A nanobody against a Chloroflexota MmcQ/YjbR family protein

The starting design is a nanobody that sets all three CDR loops against a mostly helical face of its target, an MmcQ/YjbR family DNA-binding protein from a Chloroflexota bacterium. Every structure and binding outcome here is computed rather than measured.

Target sequence: MTVEDAARLALALPEVNEGTRFGHRTWFVAGQGFAWERPLSKADVRRLGGEPPPEGPLLAVRVANLEEKEVLMMDPPHGFFDIEHFRGYPAVLVRLQLVDEDLLKMALVEAWHACAPPSLAAVAPPRPLRREG

Starting nanobody: QVQLVESGGGLVQPGGSLRLSCVDSRSNFGVYVKNWYRQAPGKERELVAALRPLGNTEYADSVKGRFTISRDNAKNTVYLQMRDLKPEDTAVYYCNLLDLFGPYETPWGQGTQVTVSS

Folding the sequences together gives this model.
């Protein structure tokens, strides 16, 4: 997947808009940044302890809380990883080159739920059934 | 036409157990937010349990520790395992599998009746 794919999918979620934070594309739900481009800083790379830095674009995505992050990271999907800068913060990184559309959708839905206001997130927006035809 | 098929309801004594199932034939089942709702006579429909795509769960306070939501993505099926059932759990139970990327809500099924009485 690409950053443009992430943008398209994020903007398809309810009440999402795109902006920037700290010079990086960021997607917001009701003013809360739930996903953003997050290249590794030089400090992040140094903290990898000599491992080669991941190639390609990185997307940060929110997780609901630290407990859910811990569960996710016990057996993470391929392309999901954490960094020291995110210690104690409910977010993870996604290597966009290693994920398909379905996995990226799953990550974005999870992140959106983590940040959406309770009235928006408590019920996936219930609308009357509409019949097309 | 999309149809959700709830099953597994019935009459059970207090303290008993039931397992509800919901099958959805749509191709993106893994991405959906899976929900179970219930509606008792004269009451509004309430969220009972939710399962998010990466496996995180939420429960109404009244069922925490007694109910467990789960899924089998290969069978396009979501489950609600109910244990230690109480008379106040008596309701019609509905599943709702929501595609947040779609322009339409998943239609409500017929539901499955759960009756807890001695």
């Amino acid at each position: 997947m690409t950053v443009e794919d992430a943008a398209r999918l994020a903007l398809a979620l309810p009440e999402v808009n795109e902006g920037t934070r700290f010079g990086h594309r960021t997607w917001f739900v009701a003013g809360q940044g739930f996903a953003w481009e997050r290249p590794l800083s030089k400090a992040d790379v140094r903290r990898l302890g000599g491992e080669p830095p991941p190639e390609g674009p990185l997307l940060a995505v929110r997780v609901a809380n630290l407990e859910e992050k811990e569960v996710l990271m016990m057996d993470p999907p391929h392309g999901f990883f954490d960094i020291e800068h995110f210690r104690g913060y409910p977010a993870v990184l996604v290597r966009l080159q290693l994920v398909d559309e379905d996995l990226l959708k799953m990550a974005l839905v999870e992140a959106w739920h983590a940040c959406a206001p309770p009235s928006l997130a408590a019920v996936a927006p219930p609308r009357p059934l509409r019949r097309e035809g | 036409q999309v149809q959700l098929v709830e099953s597994g309801g019935g009459l059970v004594q207090p303290g008993g157990s039931l397992r509800l199932s919901c099958v959805d034939s749509r191709s993106n089942f893994g991405v959906y937010v899976k929900n179970w709702y219930r509606q008792a006579p004269g009451k509004e429909r309430e969220l009972v349990a939710a399962l998010r795509p990466l496996g995180n769960t939420e429960y109404a306070d009244s069922v925490k520790g007694r109910f467990t939501i789960s899924r089998d993505n290969a069978k396009n099926t979501v489950y609600l395992q109910m244990r230690d059932l109480k008379p106040e759990d008596t309701a019609v139970y509905y599943c709702n599998l929501l595609d947040l990327f779609g322009p339409y809500e998943t239609p409500w099924g017929q539901g499955t009746q759960v009756t807890v009485s001695s």

Numbering runs sequentially along each chain, not by an antibody scheme. In CDR2, Pro53 and Leu54 lie against target Met106, while Arg52 and Asn56 meet the acidic target pair Glu68 and Glu110. CDR3 puts Leu100 and Phe101 on a hydrophobic patch around target Leu13 and Val109, and CDR1 contributes Val31. Each design is made from the best so far, called the parent.

1. The first design has methionine in place of Gly30, isoleucine in place of Pro53 and tyrosine in place of Glu105. On the target, the glycine grazes Met106, the proline rests on Met106 and Val109, and the glutamate meets Pro126. The combination is predicted to be strongly deleterious. No reliable pose emerges, possibly because CDR2 needs proline's rigidity.

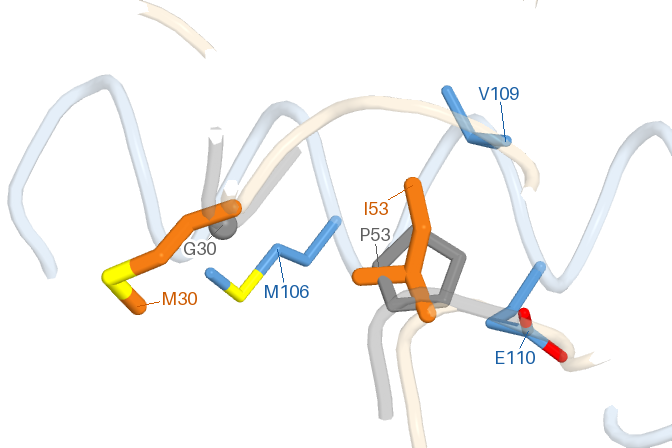
Isoleucine for Pro53 and methionine for Gly30 near target Met106, Val109 and Glu110, with old side chains gray, new ones orange and target residues blue. The close-ups each come from a single predicted structure, whose polar contacts are dashed; the text counts only contacts that most of the models share.

2. Arginine goes in place of Pro53 and tryptophan in place of Leu54, a pair that covers target Leu72, Met106, Val109 and Glu110. The modelled interaction gets much weaker, and the placement becomes uncertain. Charge and bulk probably fit poorly on this largely nonpolar surface.

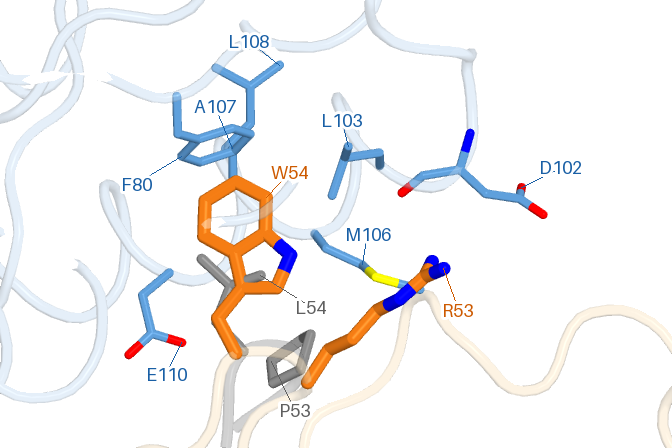
Arginine for Pro53 and tryptophan for Leu54, overlaid on the parent's pose near target Phe80, Met106 and Glu110.

3. This design puts threonine in place of Arg52, aspartate in place of Asn56 and isoleucine in place of Phe101. Arg52 forms salt bridges with target Glu68 and Glu110, Asn56 hydrogen-bonds to the latter, and Phe101 sits among target Leu9, Ala12, Leu13, Lys105 and Val109. The result is computed to be highly unfavorable. There is no dependable structure, but aspartate could be repelled by the glutamates.

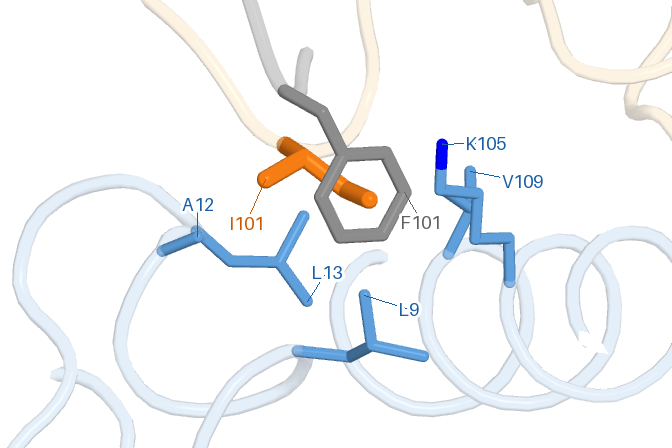
Isoleucine for Phe101, overlaid on the parent's pose among target Leu9, Leu13 and Val109.

4. Next come phenylalanine in place of Val31, which touches target Lys105 and Met106, and glutamate in place of Leu100, which nestles among target Leu13, Pro14, Val109, Trp112 and Pro125. Predicted binding weakens sharply, leaving no trustworthy pose. Burying a carboxylate in that hydrophobic site is a likely cost.

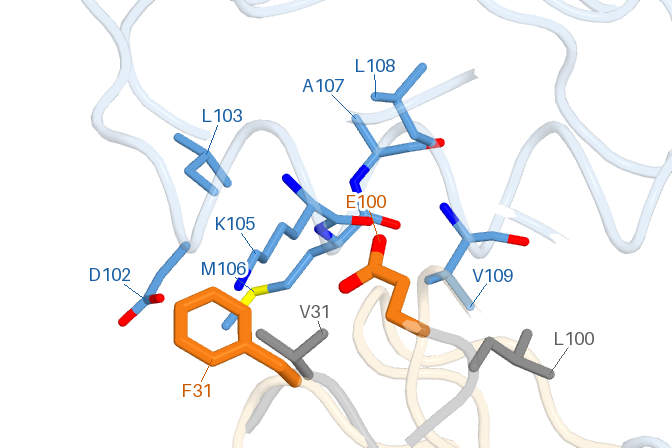
Glutamate for Leu100 and phenylalanine for Val31, overlaid on the parent's pose beside target Lys105, Met106 and Val109.

5. Phenylalanine stands in place of Gly30, at the edge of target Met106, and tyrosine in place of Phe101, on the patch around target Leu13. The pair is predicted to be very deleterious. The complex is poorly defined, so either a buried hydroxyl or crowding in CDR1 could be responsible.

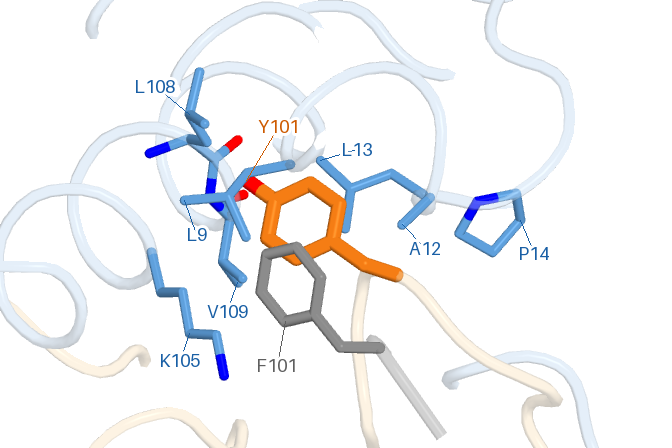
Tyrosine for Phe101, overlaid on the parent's pose near target Leu9, Ala12 and Leu13.

6. The swaps are asparagine in place of Arg52, aspartate in place of Glu105 and glutamate in place of Pro107. The arginine reaches target His113 as well as the acidic pair, Glu105 touches target Pro126, and Pro107 has no lasting partner. Together they are computed to be strongly unfavorable, with no settled pose. The more negative charge may suit this site poorly.

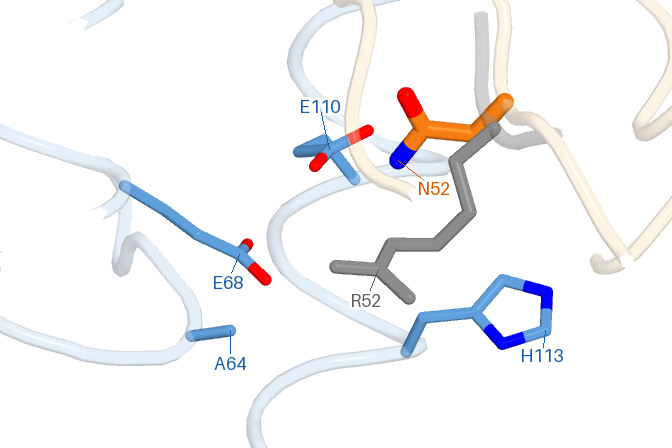
Asparagine for Arg52, overlaid on the parent's pose by target Glu68, Glu110 and His113.

7. Here serine is in place of Gly30, valine in place of Leu54 and isoleucine in place of Phe101. The glycine only brushes target Met106, whereas the leucine lies against it and the phenylalanine against target Leu13. The modelled interaction gets far weaker. No clear pose remains, plausibly because two hydrophobic anchors shrink at once.

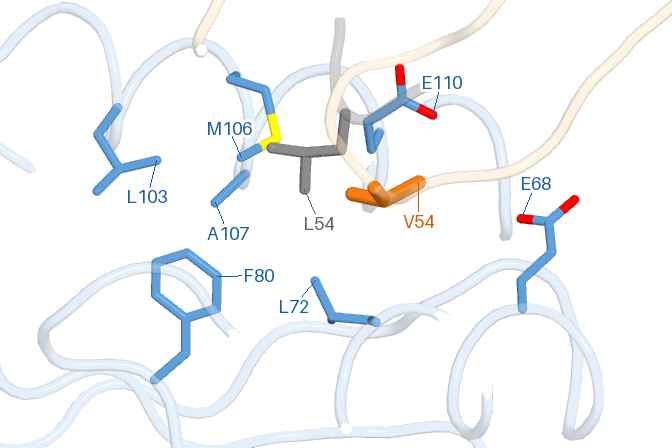
Valine for Leu54 near target Leu72, Met106 and Glu110.

8. Phenylalanine in place of Arg52 and serine in place of Asn56 alter both residues facing target Glu68 and Glu110. This is predicted to be beneficial, and the design becomes the parent. The ring lies on target Val109 and His113, Ser56 hydrogen-bonds to target Glu110 and His113, and binder Glu58 gains a hydrogen bond to the same histidine. These contacts apparently outweigh the lost salt bridges.

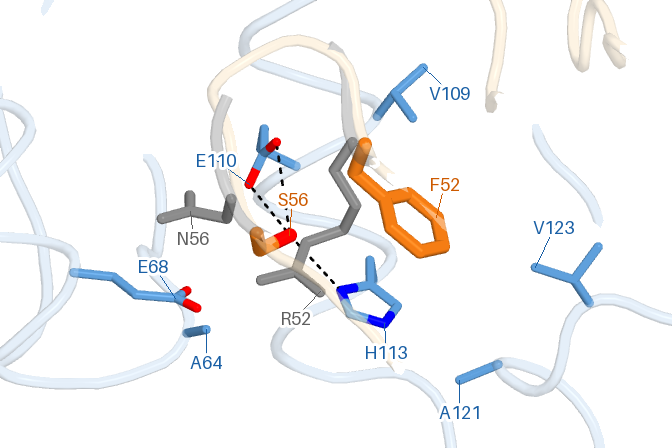
Phenylalanine for Arg52 and serine for Asn56, with target Glu68, Val109, Glu110 and His113.

9. This design carries phenylalanine in place of Gly55, leucine in place of Ser56 and arginine in place of Tyr104. Gly55 and Ser56 hydrogen-bond to target Glu110, while Tyr104 skims target Arg127. The modelled interaction gets weaker. Phe55 adds packing against target Glu68, Val71 and Leu72, but the serine's side-chain hydrogen bonds vanish and binder Phe101 leaves target Ala12, which may be the greater loss.

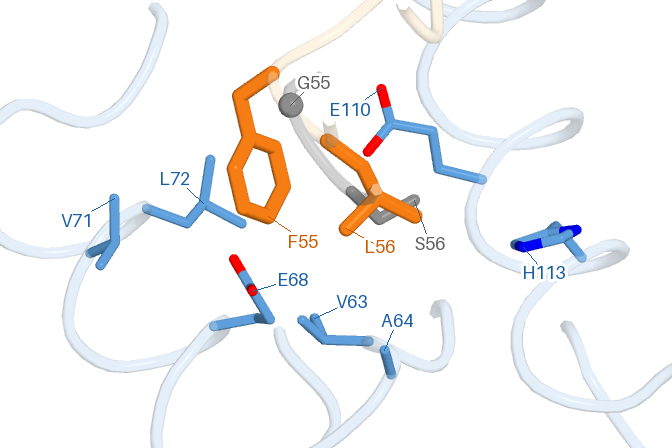
Phenylalanine for Gly55 and leucine for Ser56, with target Glu68, Val71, Leu72 and Glu110.

10. Isoleucine goes in place of Val33, arginine in place of Phe52 and serine in place of Tyr104. The valine just reaches target Val109, the phenylalanine covers Val109 and His113, and the tyrosine grazes Arg127. The set is computed to be favorable and is carried forward. In a shifted pose, Ile33 packs against Val109 and Arg52 against His113, though binder Val31 and Glu58 lose contacts. Isoleucine's extra carbon may take over the cover that the ring provided.

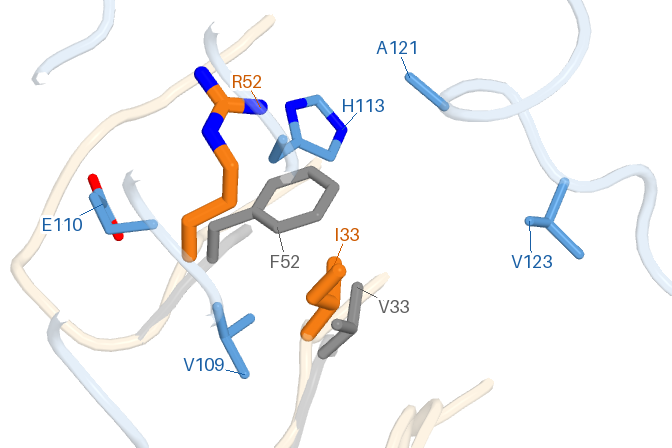
Arginine for Phe52 and isoleucine for Val33, with target Val109, Glu110 and His113.

11. Aspartate in place of Leu54 comes with phenylalanine in place of Leu98. Leu54 now sits among target Phe80, Met106, Ala107 and Glu110, while Leu98 has no consistent contact. The swaps are predicted to be severely deleterious. No reliable pose is found, and an acid would probably be unwelcome between nonpolar residues and a glutamate.

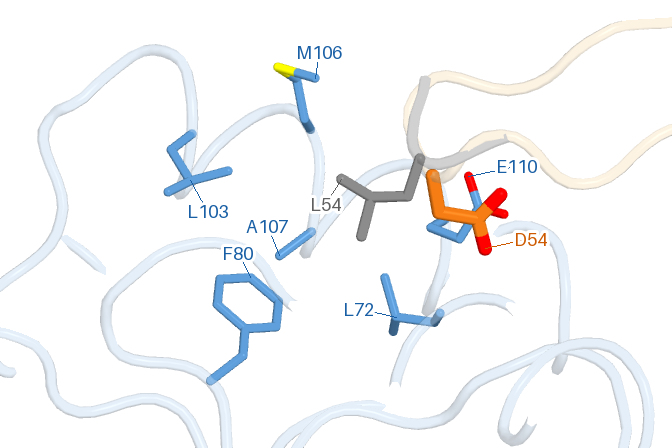
Aspartate for Leu54, overlaid on the parent's pose among target Phe80, Met106 and Glu110.

12. Threonine is put in place of Ser56, which touches target Glu68 and bonds to Glu110 through both backbone and hydroxyl, and serine in place of the unengaged Leu98. The modelled interaction gets much weaker. The pose moves, Thr56 keeps only the side-chain bond, Ser98 brushes target Val123, and binder Leu54 loses target Phe80. Threonine's branch may distort the turn, or Leu98 may support CDR3 from within.

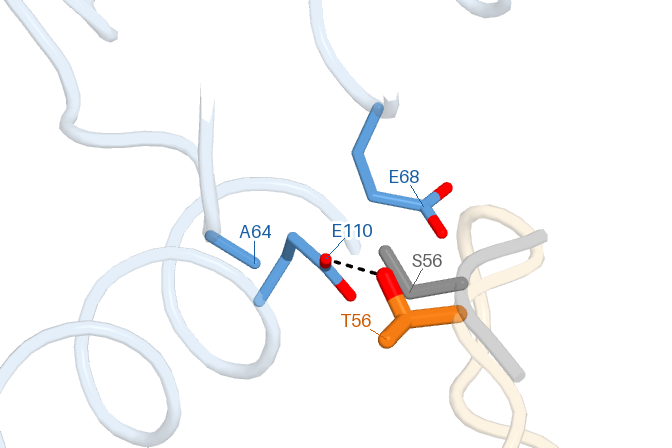
Threonine for Ser56 beside target Ala64, Glu68 and Glu110.

13. Serine in place of Gly30, which skims target Met106, accompanies leucine in place of Arg52, which leans on target His113. The pair is predicted to be beneficial, making this the new parent. Ser30 remains peripheral, while Leu52 touches both Glu110 and His113. Binder Pro53 also gains packing against Glu110, and Gly55 a backbone hydrogen bond to it, suggesting that CDR2 seats more snugly.

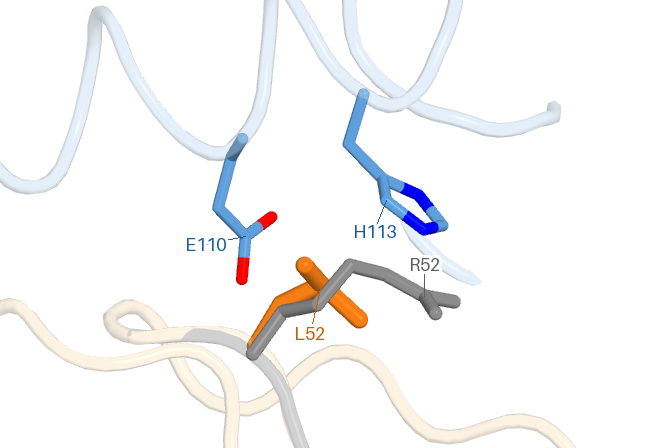
Leucine for Arg52 beside target Glu110 and His113.

14. The design has phenylalanine in place of Ile33, which rests on target Val109, and isoleucine in place of Leu98, still without a steady partner. It is computed to be highly unfavorable. Phe33 meets target His113 instead, Ile98 grazes target Ala124, and the pose shifts, parting Pro53 from target Glu110 and Leu100 from target Pro14. The ring may wedge the surfaces apart.

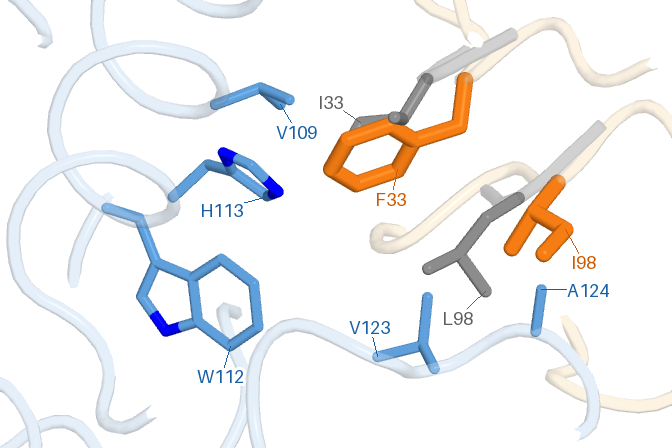
Phenylalanine for Ile33 and isoleucine for Leu98, with target Val109, His113 and Ala124.

15. Lysine goes in place of Pro53, threonine in place of Leu54 and valine in place of Leu100. The two CDR2 residues cover target Met106 and Glu110, and Leu100 spans target Leu13, Pro14, Val109 and Trp112. Predicted binding falls steeply, and the pose is uncertain. Eroding the hydrophobic contacts of both loops is the likely cause.

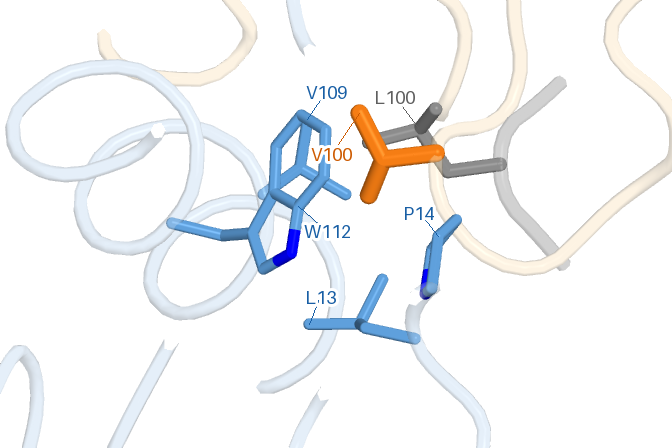
Valine for Leu100, overlaid on the parent's pose among target Leu13, Pro14, Val109 and Trp112.

16. Valine in place of Leu54 is paired with glutamine in place of Gly55. The leucine contacts target Leu72, Phe80, Met106, Ala107 and Glu110, and the glycine's backbone bonds to Glu110. The modelled interaction gets weaker. Gln55 hydrogen-bonds to target Glu68 and touches Val71 and Leu72, but valine falls short of Leu72, Phe80 and Ala107. The gains at the rim seem not to repay an underfilled pocket.

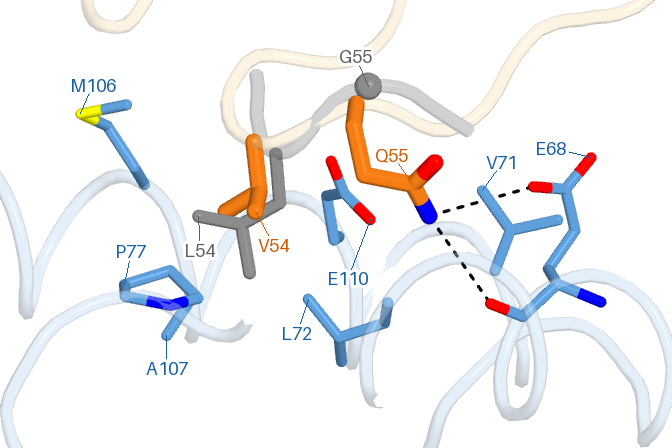
Valine for Leu54 and glutamine for Gly55, with target Glu68, Leu72, Met106 and Glu110.

The best overall is design 13, confidently posed and computed to be far more favorable than the start. It carries Ser30, Ile33, Leu52, Ser56 and Ser104 as its changes.

Final sequence: QVQLVESGGGLVQPGGSLRLSCVDSRSNFSVYIKNWYRQAPGKERELVAALLPLGSTEYADSVKGRFTISRDNAKNTVYLQMRDLKPEDTAVYYCNLLDLFGPSETPWGQGTQVTVSS

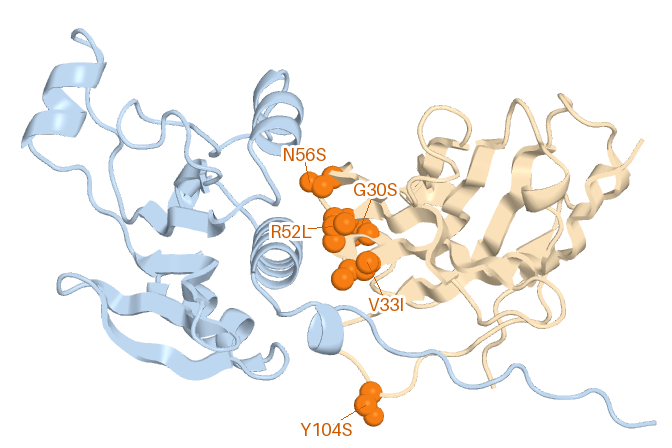
The whole final complex, with the target pale blue, the binder pale orange and side chains that differ from the start as orange spheres.

The predictions favor a binder that grips the target helix bearing Met106, Val109, Glu110 and His113 with well-fitted hydrophobic side chains. Binder Pro53 and Leu54 cover the Met106 side, with leucine long enough to reach target Phe80, while Leu100 and Phe101 fill the patch between target Leu13 and Val109. Medium aliphatic residues suit binder positions 33 and 52. Target Glu110 needs no salt bridge in the best model, taking hydrogen bonds instead from the backbone of binder residues 54 to 56 and the Ser56 hydroxyl. At the edges, Val31 meets target Lys105, and framework Arg45 and Trp108 meet target Pro128 and Pro126.

The predictions disfavor charged or smaller residues at the hydrophobic anchors, tyrosine at 101, an aromatic ring at 33 and extra bulk on Gly55 or Ser56. Because the swaps always come in groups, each of these single-position preferences remains an inference.